Researcher: Which surface does this nanobody cover on its target, a PPPDE domain-containing protein from leotiomyceta?

Target sequence: MSRYSFSIITYDRGERWDAPTKKKPYHWAFFLQTSTTSNVGHAFQLRGMPGAFYYSGEEAVDVSKSGSKNGQLEVGSVPVEKYERFKQLLRAVPIDNVESSRWNCQNWSLAALDWLRAEGFIAEEYPNNVIQYWLREDQ

Starting nanobody: DVQLQASGGGSVQAGGSLRLSCVASQNLSSNVEMGWYRQVPGSQRERVALIMGPLKWYAGSVEGRFTISRDNAKNSIYLQMNNLKPEDSAVYYCRALLDRDYWGQGTQVTVSS

This is the structural model for those sequences.
């Protein structure tokens, strides 16, 4: 294997308490599949809540075991020899912890995608608005 | 107007495999969003798998078991469905999004335990 498959996984967080017919924004996680025969790999995601977001780096996961997984979008790949560069880029993505901000894990992910796209890890013809459309909550 | 014809459904036991086919009546660019949806009676139609150029999306319930693919020479998309479960039983519809939605007639998949 010369490249890790790169996906965005969305997780359903249920409905808004103040608007029961509307879903909470999905949680997004990046996933690099490291096994050719299983759903095992590394996840990369923002954790916490507004005002207290944090990024804990690489997480070993088996994505087949999540009950809240909504979907998975394959968006590109990362050369194995560039895996440390991929992690370095994600560590550097700014986190906005202004509590009154509407900024969330999806904003972090979209900013990260811009940097990853510049490295050639993302399919070039598919900008952030296409990805957002495919991962939207109102499907 | 584009017409889509879905086929390949049937009955299988749990753990089995099926391959669905959807043939378009005319050539469609690989950048046209196409995909598979499914519906059980009494429920809304749900997205199963989508394809547009190099992008592929899968519902969480089918990821790792289903594979969507496109063969432009045959004006077709496919859904390879492995390790089928009773909860995969539904009518599967093919869709293409151009100036509007175009839907196939559907093909029944039935998975018995």
């Amino acid at each position: 294997m010369s490249r890790y498959s790169f996906s965005i996984i969305t997780y359903d967080r249920g409905e808004r308490w103040d608007a029961p017919t509307k879903k909470k924004p999905y949680h997004w996680a990046f996933f690099l599949q490291t096994s050719t025969t299983s759903n095992v790999g590394h996840a990369f995601q923002l954790r916490g809540m507004p005002g207290a977001f944090y990024y804990s780096g690489e997480e070993a996961v088996d994505v087949s075991k999540s009950g809240s997984k909504n979907g998975q979008l394959e968006v590109g790949s990362v050369p194995v020899e560039k895996y440390e560069r991929f992690k370095q880029l994600l560590r550097a993505v700014p986190i906005d912890n202004v509590e009154s901000s509407r900024w969330n894990c999806q904003n972090w992910s979209l900013a990260a995608l811009d940097w990853l796209r510049a490295e050639g890890f993302i399919a070039e013809e598919y900008p952030n608005n296409v990805i957002q459309y495919w991962l939207r909550e109102d499907q | 107007d584009v017409q889509l014809q879905a086929s390949g459904g049937g009955s299988v036991q749990a753990g089995g495999s099926l391959r669905l086919s959807c043939v378009a009546s005319q050539n469609l660019s690989s950048n046209v969003e196409m995909g598979w949806y499914r519906q059980v009676p009494g429920s809304q139609r749900e997205r199963v798998a989508l394809i547009m150029g190099p992008l592929k999306w899968y519902a969480g319930s089918v990821e790792g078991r289903f594979t969507i693919s496109r063969d432009n020479a045959k004006n077709s998309i496919y859904l390879q469905m492995n390790n089928l479960k009773p909860e995969d039983s539904a009518v599967y519809y093919c869709r293409a999004l151009l100036d509007r939605d175009y839907w196939g007639q559907g093909t029944q998949v039935t998975v018995s335990s």

Modeller: It covers a strand, N70 to G76, a helix carrying V130 and W134, and a loop with E125 and Y126. The binder uses mainly CDR2 and nearby framework, numbered sequentially here rather than by an antibody scheme. All structures and binding outcomes are computed, not measured. Each design is compared with the parent, the best so far.

Researcher: Does the binder gain or lose affinity with G53F, in CDR2?

Modeller: It is predicted to lose a great deal. The glycine only grazes target Y126, and with phenylalanine the complex cannot be modelled reliably. The loop may lack room for a ring, or need glycine's backbone freedom.

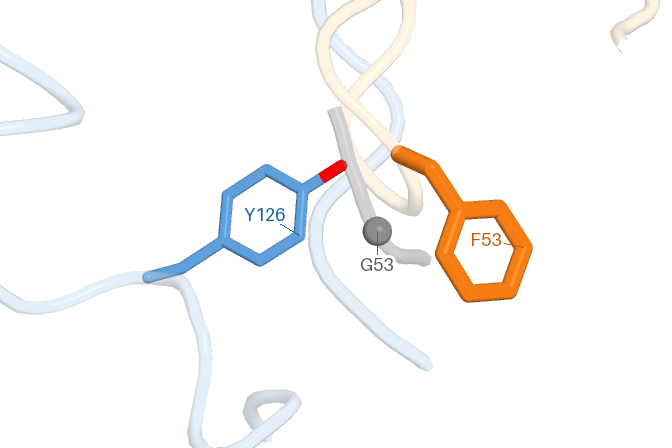
G53F near target Y126, with the old side chain gray, the new one orange and target residues blue. Throughout, dashed lines are the polar contacts of just the one model drawn; the discussion ignores those that don't recur across predictions.

Researcher: Is L55R, also in CDR2, expected to increase affinity?

Modeller: No; a large decrease is expected. Leucine lies against target V75, Y126 and W134, while the arginine variant finds no dependable placement. A charge probably suits this hydrophobic patch poorly.

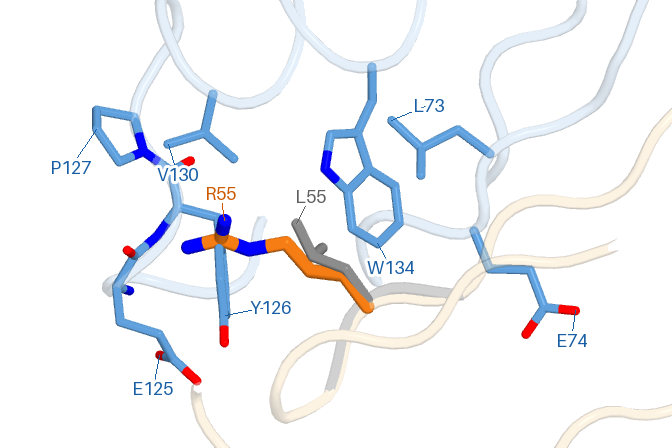
L55R laid onto the parent's pose, near target L73, Y126 and W134.

Researcher: How does P54I, in the same loop, compare with the parent?

Modeller: It probably outperforms it by far, and becomes the parent. Proline touches target E125 and Y126. Isoleucine keeps the Y126 contact and adds a backbone hydrogen bond to it, plausibly because it has the amide hydrogen proline lacks. Binder K56 also settles against target E74.

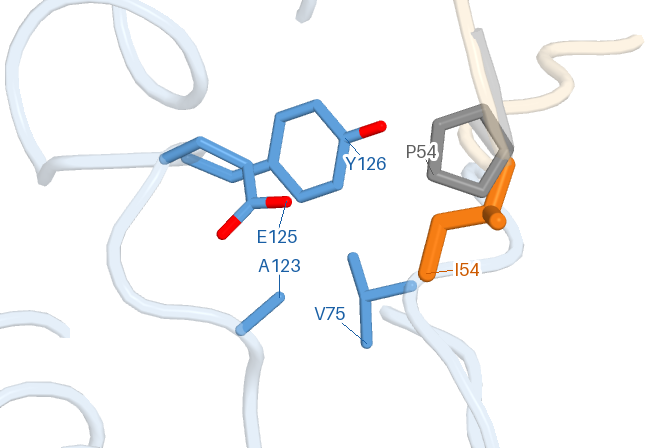
P54I beside target E125 and Y126.

Researcher: Does G53S+L55V+Y58E, all in CDR2, gain or lose affinity?

Modeller: A heavy loss is predicted, with no trustworthy pose. The edits replace the glycine, shorten the leucine in the hydrophobic patch, and add an acid where the backbone pairs with target Q72. Their effects cannot be separated.

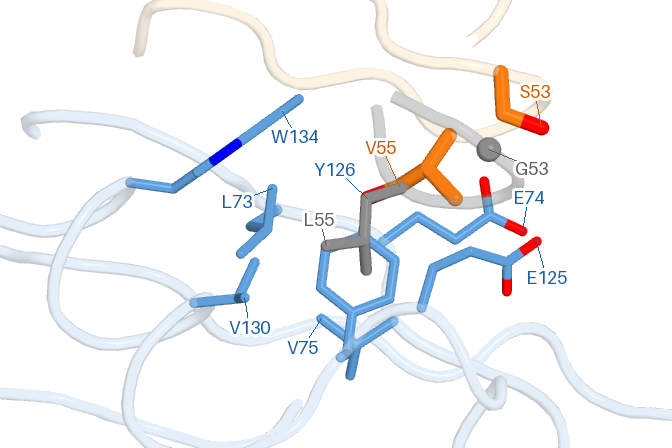
L55V and G53S near target V75, Y126 and W134.

Researcher: Should M52R, in CDR2, increase affinity?

Modeller: Yes, an increase is expected, and it is carried forward. Methionine rests on target W134; arginine keeps that contact and reaches V130 too. Its long side chain can likely cover nonpolar surface while leaving the charged tip exposed.

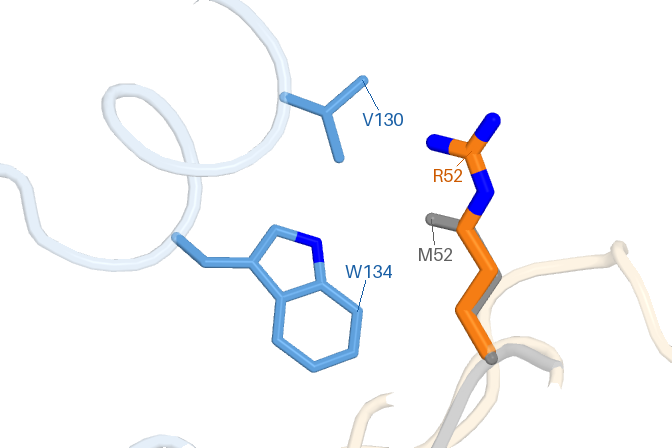
M52R with target V130 and W134.

Researcher: How does N31L, in CDR1, fare?

Modeller: It probably matches the parent and is not kept. Asparagine and leucine both just brush target Y126, so the added hydrophobicity seems to go unused.

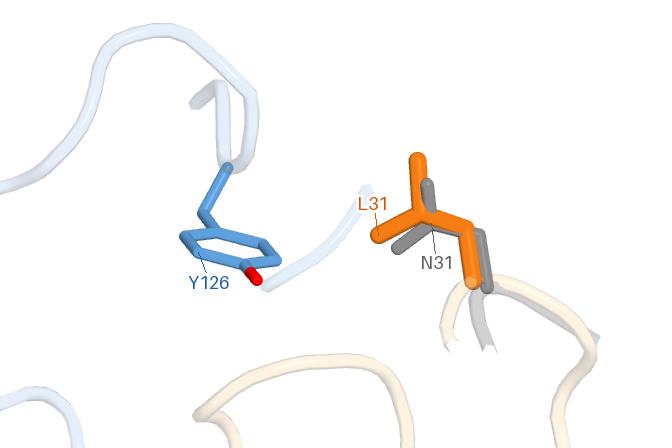
N31L near target Y126.

Researcher: Does K56E, in CDR2, gain or lose affinity?

Modeller: It loses sharply in the prediction. Lysine lies along target E74, their backbones hydrogen bonded, whereas the glutamate variant has no reliable pose. Repulsion between the neighbouring acids is a likely cause.

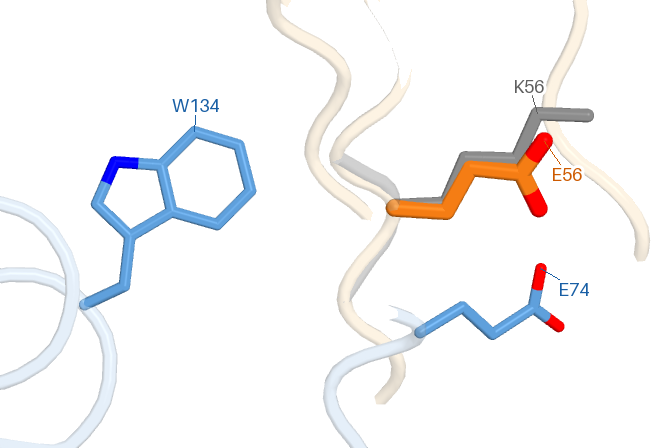
K56E laid onto the parent's pose, with target E74 and W134.

Researcher: Is G53S+Y58D+L97I, spanning CDR2 and CDR3, expected to increase affinity?

Modeller: No; a decrease is expected. Serine gains a hydrogen bond to target Y126, aspartate keeps the backbone pairing with Q72, and isoleucine gives up a faint contact with Y133. But binder R47 loses its hydrogen bond to target W134, R52 leaves V130, and K56 stops lying along E74. No single edit can be blamed.

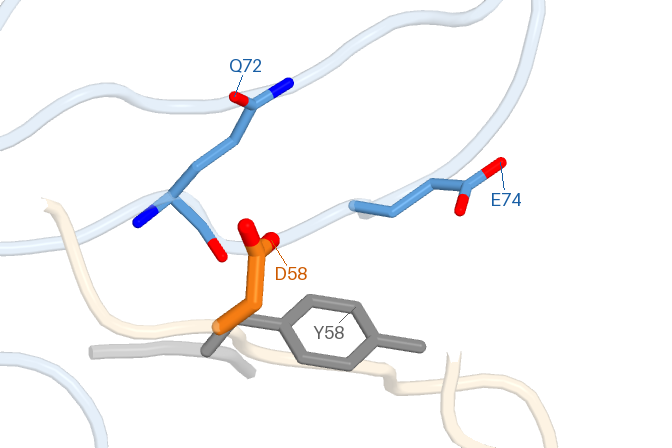
Y58D beside target Q72 and E74.

Researcher: How does G53Q compare with the parent?

Modeller: It probably falls far short. Glutamine merely skims target E125 and Y126, while binder R47 loses its bond to the W134 backbone and R52 its V130 contact. A side chain here seems to disturb the surrounding fit.

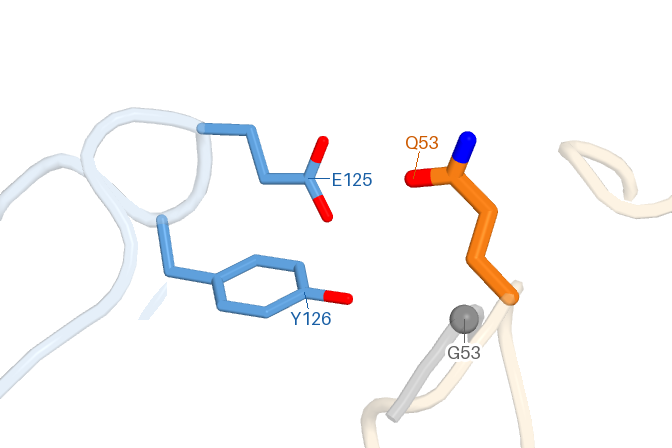
G53Q near target E125 and Y126.

Researcher: Does L55A gain or lose affinity?

Modeller: The predicted loss is large. The parent's leucine touches target L73, V75, Y126 and W134; alanine reaches only V75 and Y126. Binder R52 shifts onto Y126, I54 moves from there to A123, and K56 loosens from E74. The patch appears underfilled.

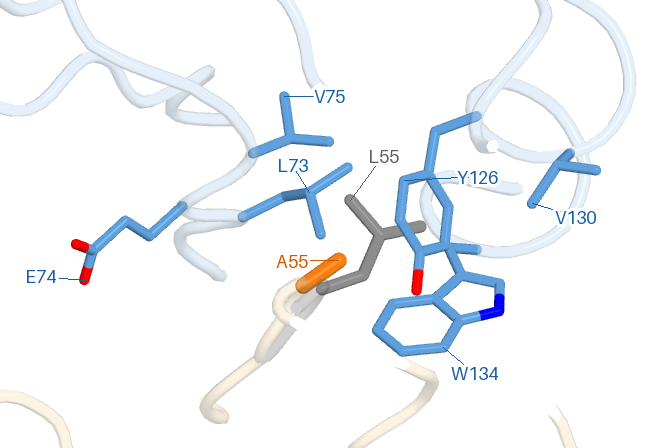
L55A among target L73, V75, Y126 and W134.

Researcher: Would E33L+L55P+Y58I, across CDR1 and CDR2, increase affinity?

Modeller: No; a steep decrease is expected, and the placement becomes uncertain. Leucine cannot make E33's side-chain hydrogen bond to target W134, proline constrains the backbone at the hydrophobic patch, and isoleucine removes the ring near Q72. Any of these could contribute.

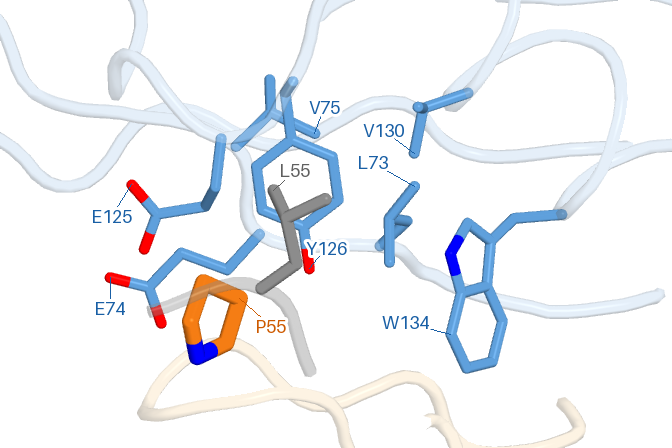
L55P near target L73, V75, Y126 and W134.

Researcher: What is the effect of Y58N alone?

Modeller: It probably underperforms the parent. The backbone bond to target Q72 survives, but binder K56 loses its packing with E74, and framework E63 its salt bridge to K69. Tyrosine may help hold this stretch against the target strand.

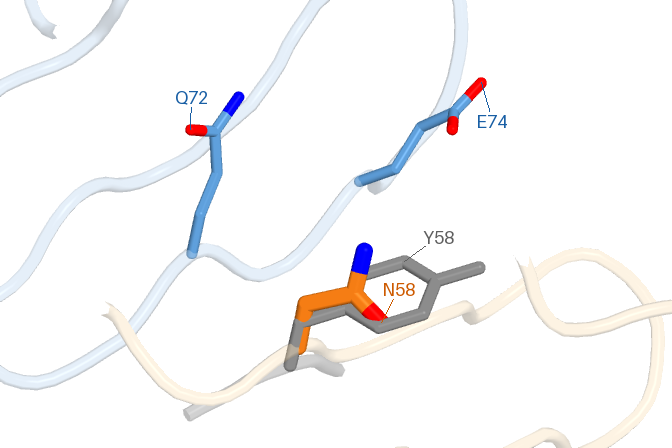
Y58N beside target Q72 and E74.

Researcher: Is affinity gained or lost with G53N?

Modeller: It is predicted to fall. Glycine's light touch on target Y126 disappears, asparagine finds no lasting partner, and binder R52 leaves V130. Even a modest side chain seems to unsettle the loop.

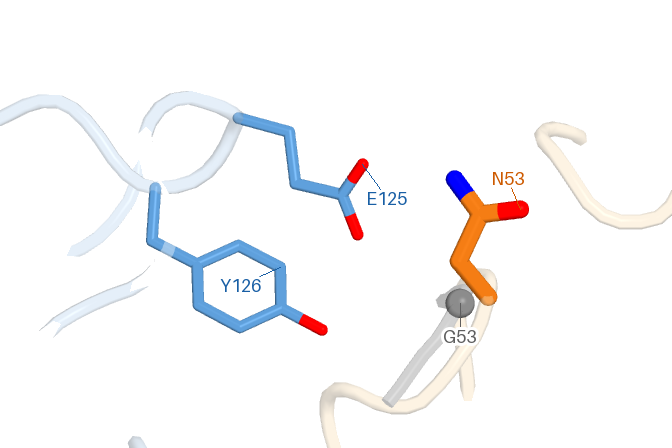
G53N near target E125 and Y126.

Researcher: Is I51D, in CDR2, expected to increase affinity?

Modeller: No; a large decrease is expected, with no credible pose. Isoleucine hardly meets target W134, so contacts explain little. This position usually faces the nanobody's core, where a charge could disrupt the support for CDR2.

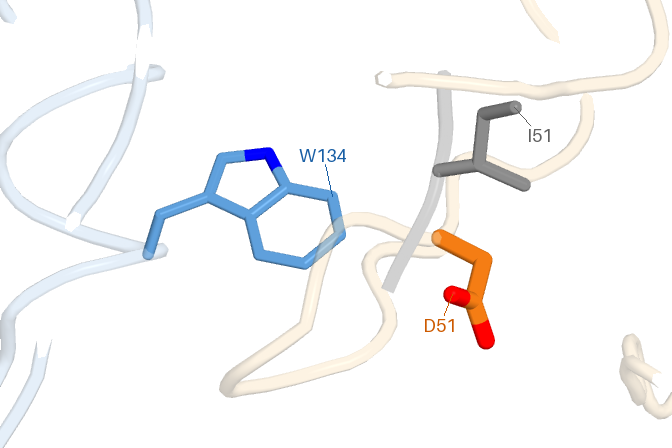
I51D near target W134.

Researcher: How does L97F, in CDR3, measure up?

Modeller: It is probably level with the parent, which stays. Leucine only grazes target Y133 and phenylalanine makes no steady contact, so this position seems peripheral.

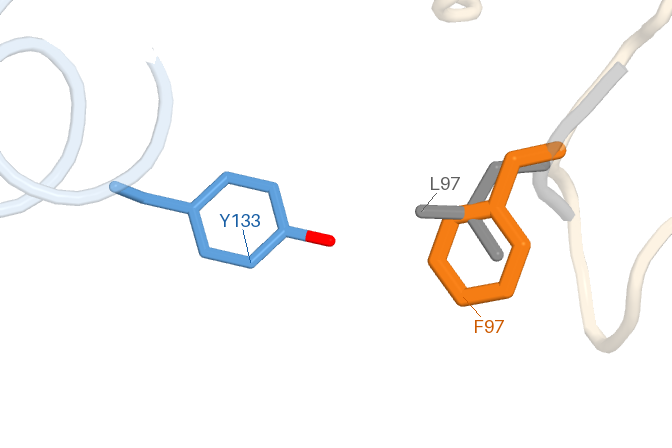
L97F near target Y133.

Researcher: Does L55A+R95K+L97I gain or lose affinity?

Modeller: It is modelled to lose heavily, and its position on the target is unresolved. In CDR3, R95 and L97 have only marginal contact with target Y133. L55A is very damaging alone, so it could account for the result.

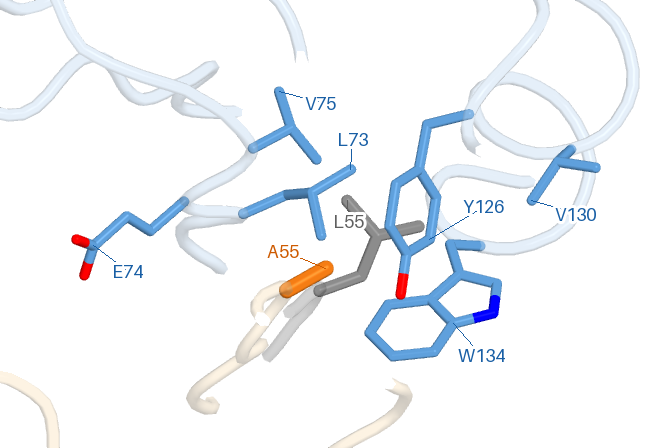
L55A near target L73, V75, Y126 and W134.

Researcher: Should R52M+I54R+D99K increase affinity?

Modeller: No; a decrease is expected. Methionine retains target W134 but not V130. Arginine keeps the backbone bond to Y126 without isoleucine's packing, and binder K56 loosens from E74. CDR3 position 99 stays clear of the target either way. Undoing M52R plausibly explains part of the drop.

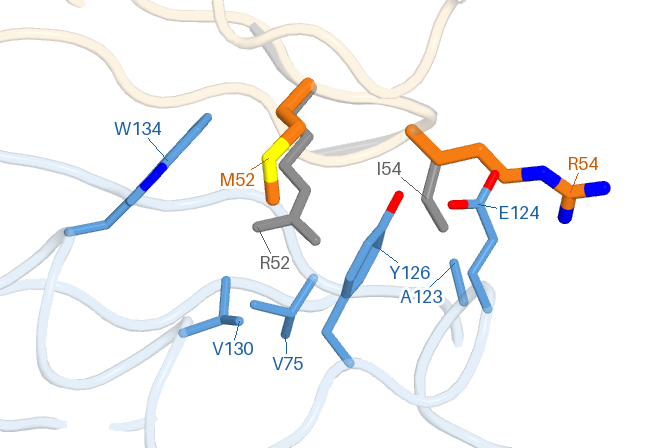
I54R and R52M with target Y126, V130 and W134.

Researcher: How does N31L+V32T+L55M compare with the parent?

Modeller: It probably outperforms it, and becomes the parent. Methionine preserves leucine's contacts with target L73, V75, Y126 and W134. In CDR1, L31 now lies against E125 and Y126, while position 32 remains off the interface. Binder R52 gains a hydrogen bond to the E125 backbone. N31L alone is neutral, so the gain seems to need another of these edits, but which is unclear.

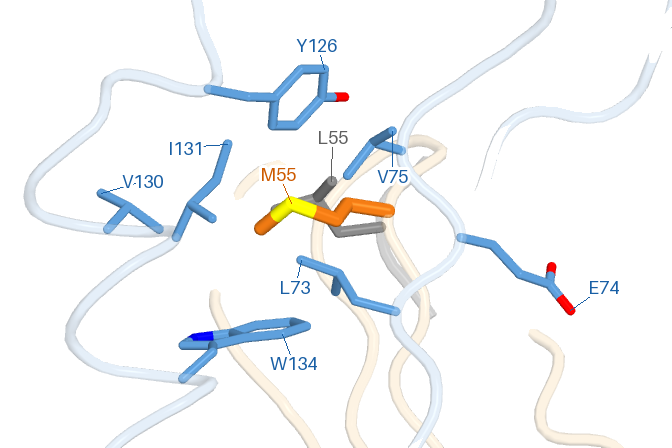
L55M among target L73, V75, Y126 and W134.

Researcher: Which design is best overall?

Modeller: That one, carrying N31L+V32T+M52R+P54I+L55M. It is predicted to bind far better than the start, with a confidently modelled interface.

Final nanobody: DVQLQASGGGSVQAGGSLRLSCVASQNLSSLTEMGWYRQVPGSQRERVALIRGIMKWYAGSVEGRFTISRDNAKNSIYLQMNNLKPEDSAVYYCRALLDRDYWGQGTQVTVSS

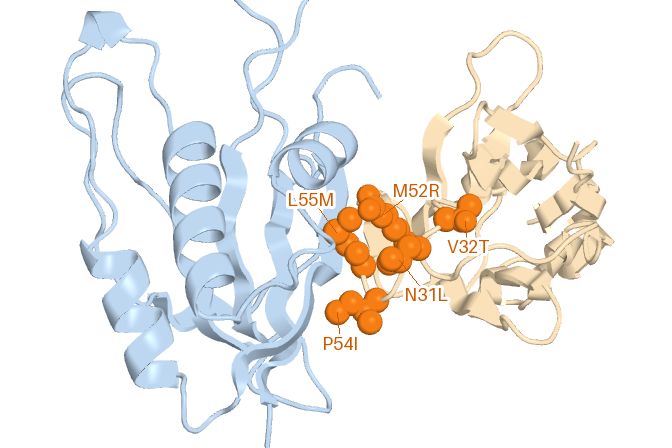
The final complex, with the target pale blue, the binder pale orange and side chains that differ from the start as orange spheres.

Researcher: What does this target want from a binder?

Modeller: The predictions favor enclosing target W134 with binder E33, L50, R52, M55 and W57, while R47 bonds to its backbone. Position 55 suits a long nonpolar side chain, leucine or methionine. Arginine at 52 reaches target V130, and isoleucine at 54 offers Y126 both packing and a backbone hydrogen bond.

Along the target strand, they favor backbone pairing through binder K56, Y58 and G60, with lysine beside target E74, tyrosine kept at 58, and E63 facing K69. They argue against replacing G53, putting a short or charged residue at 55, or placing an acid at 51 or 56.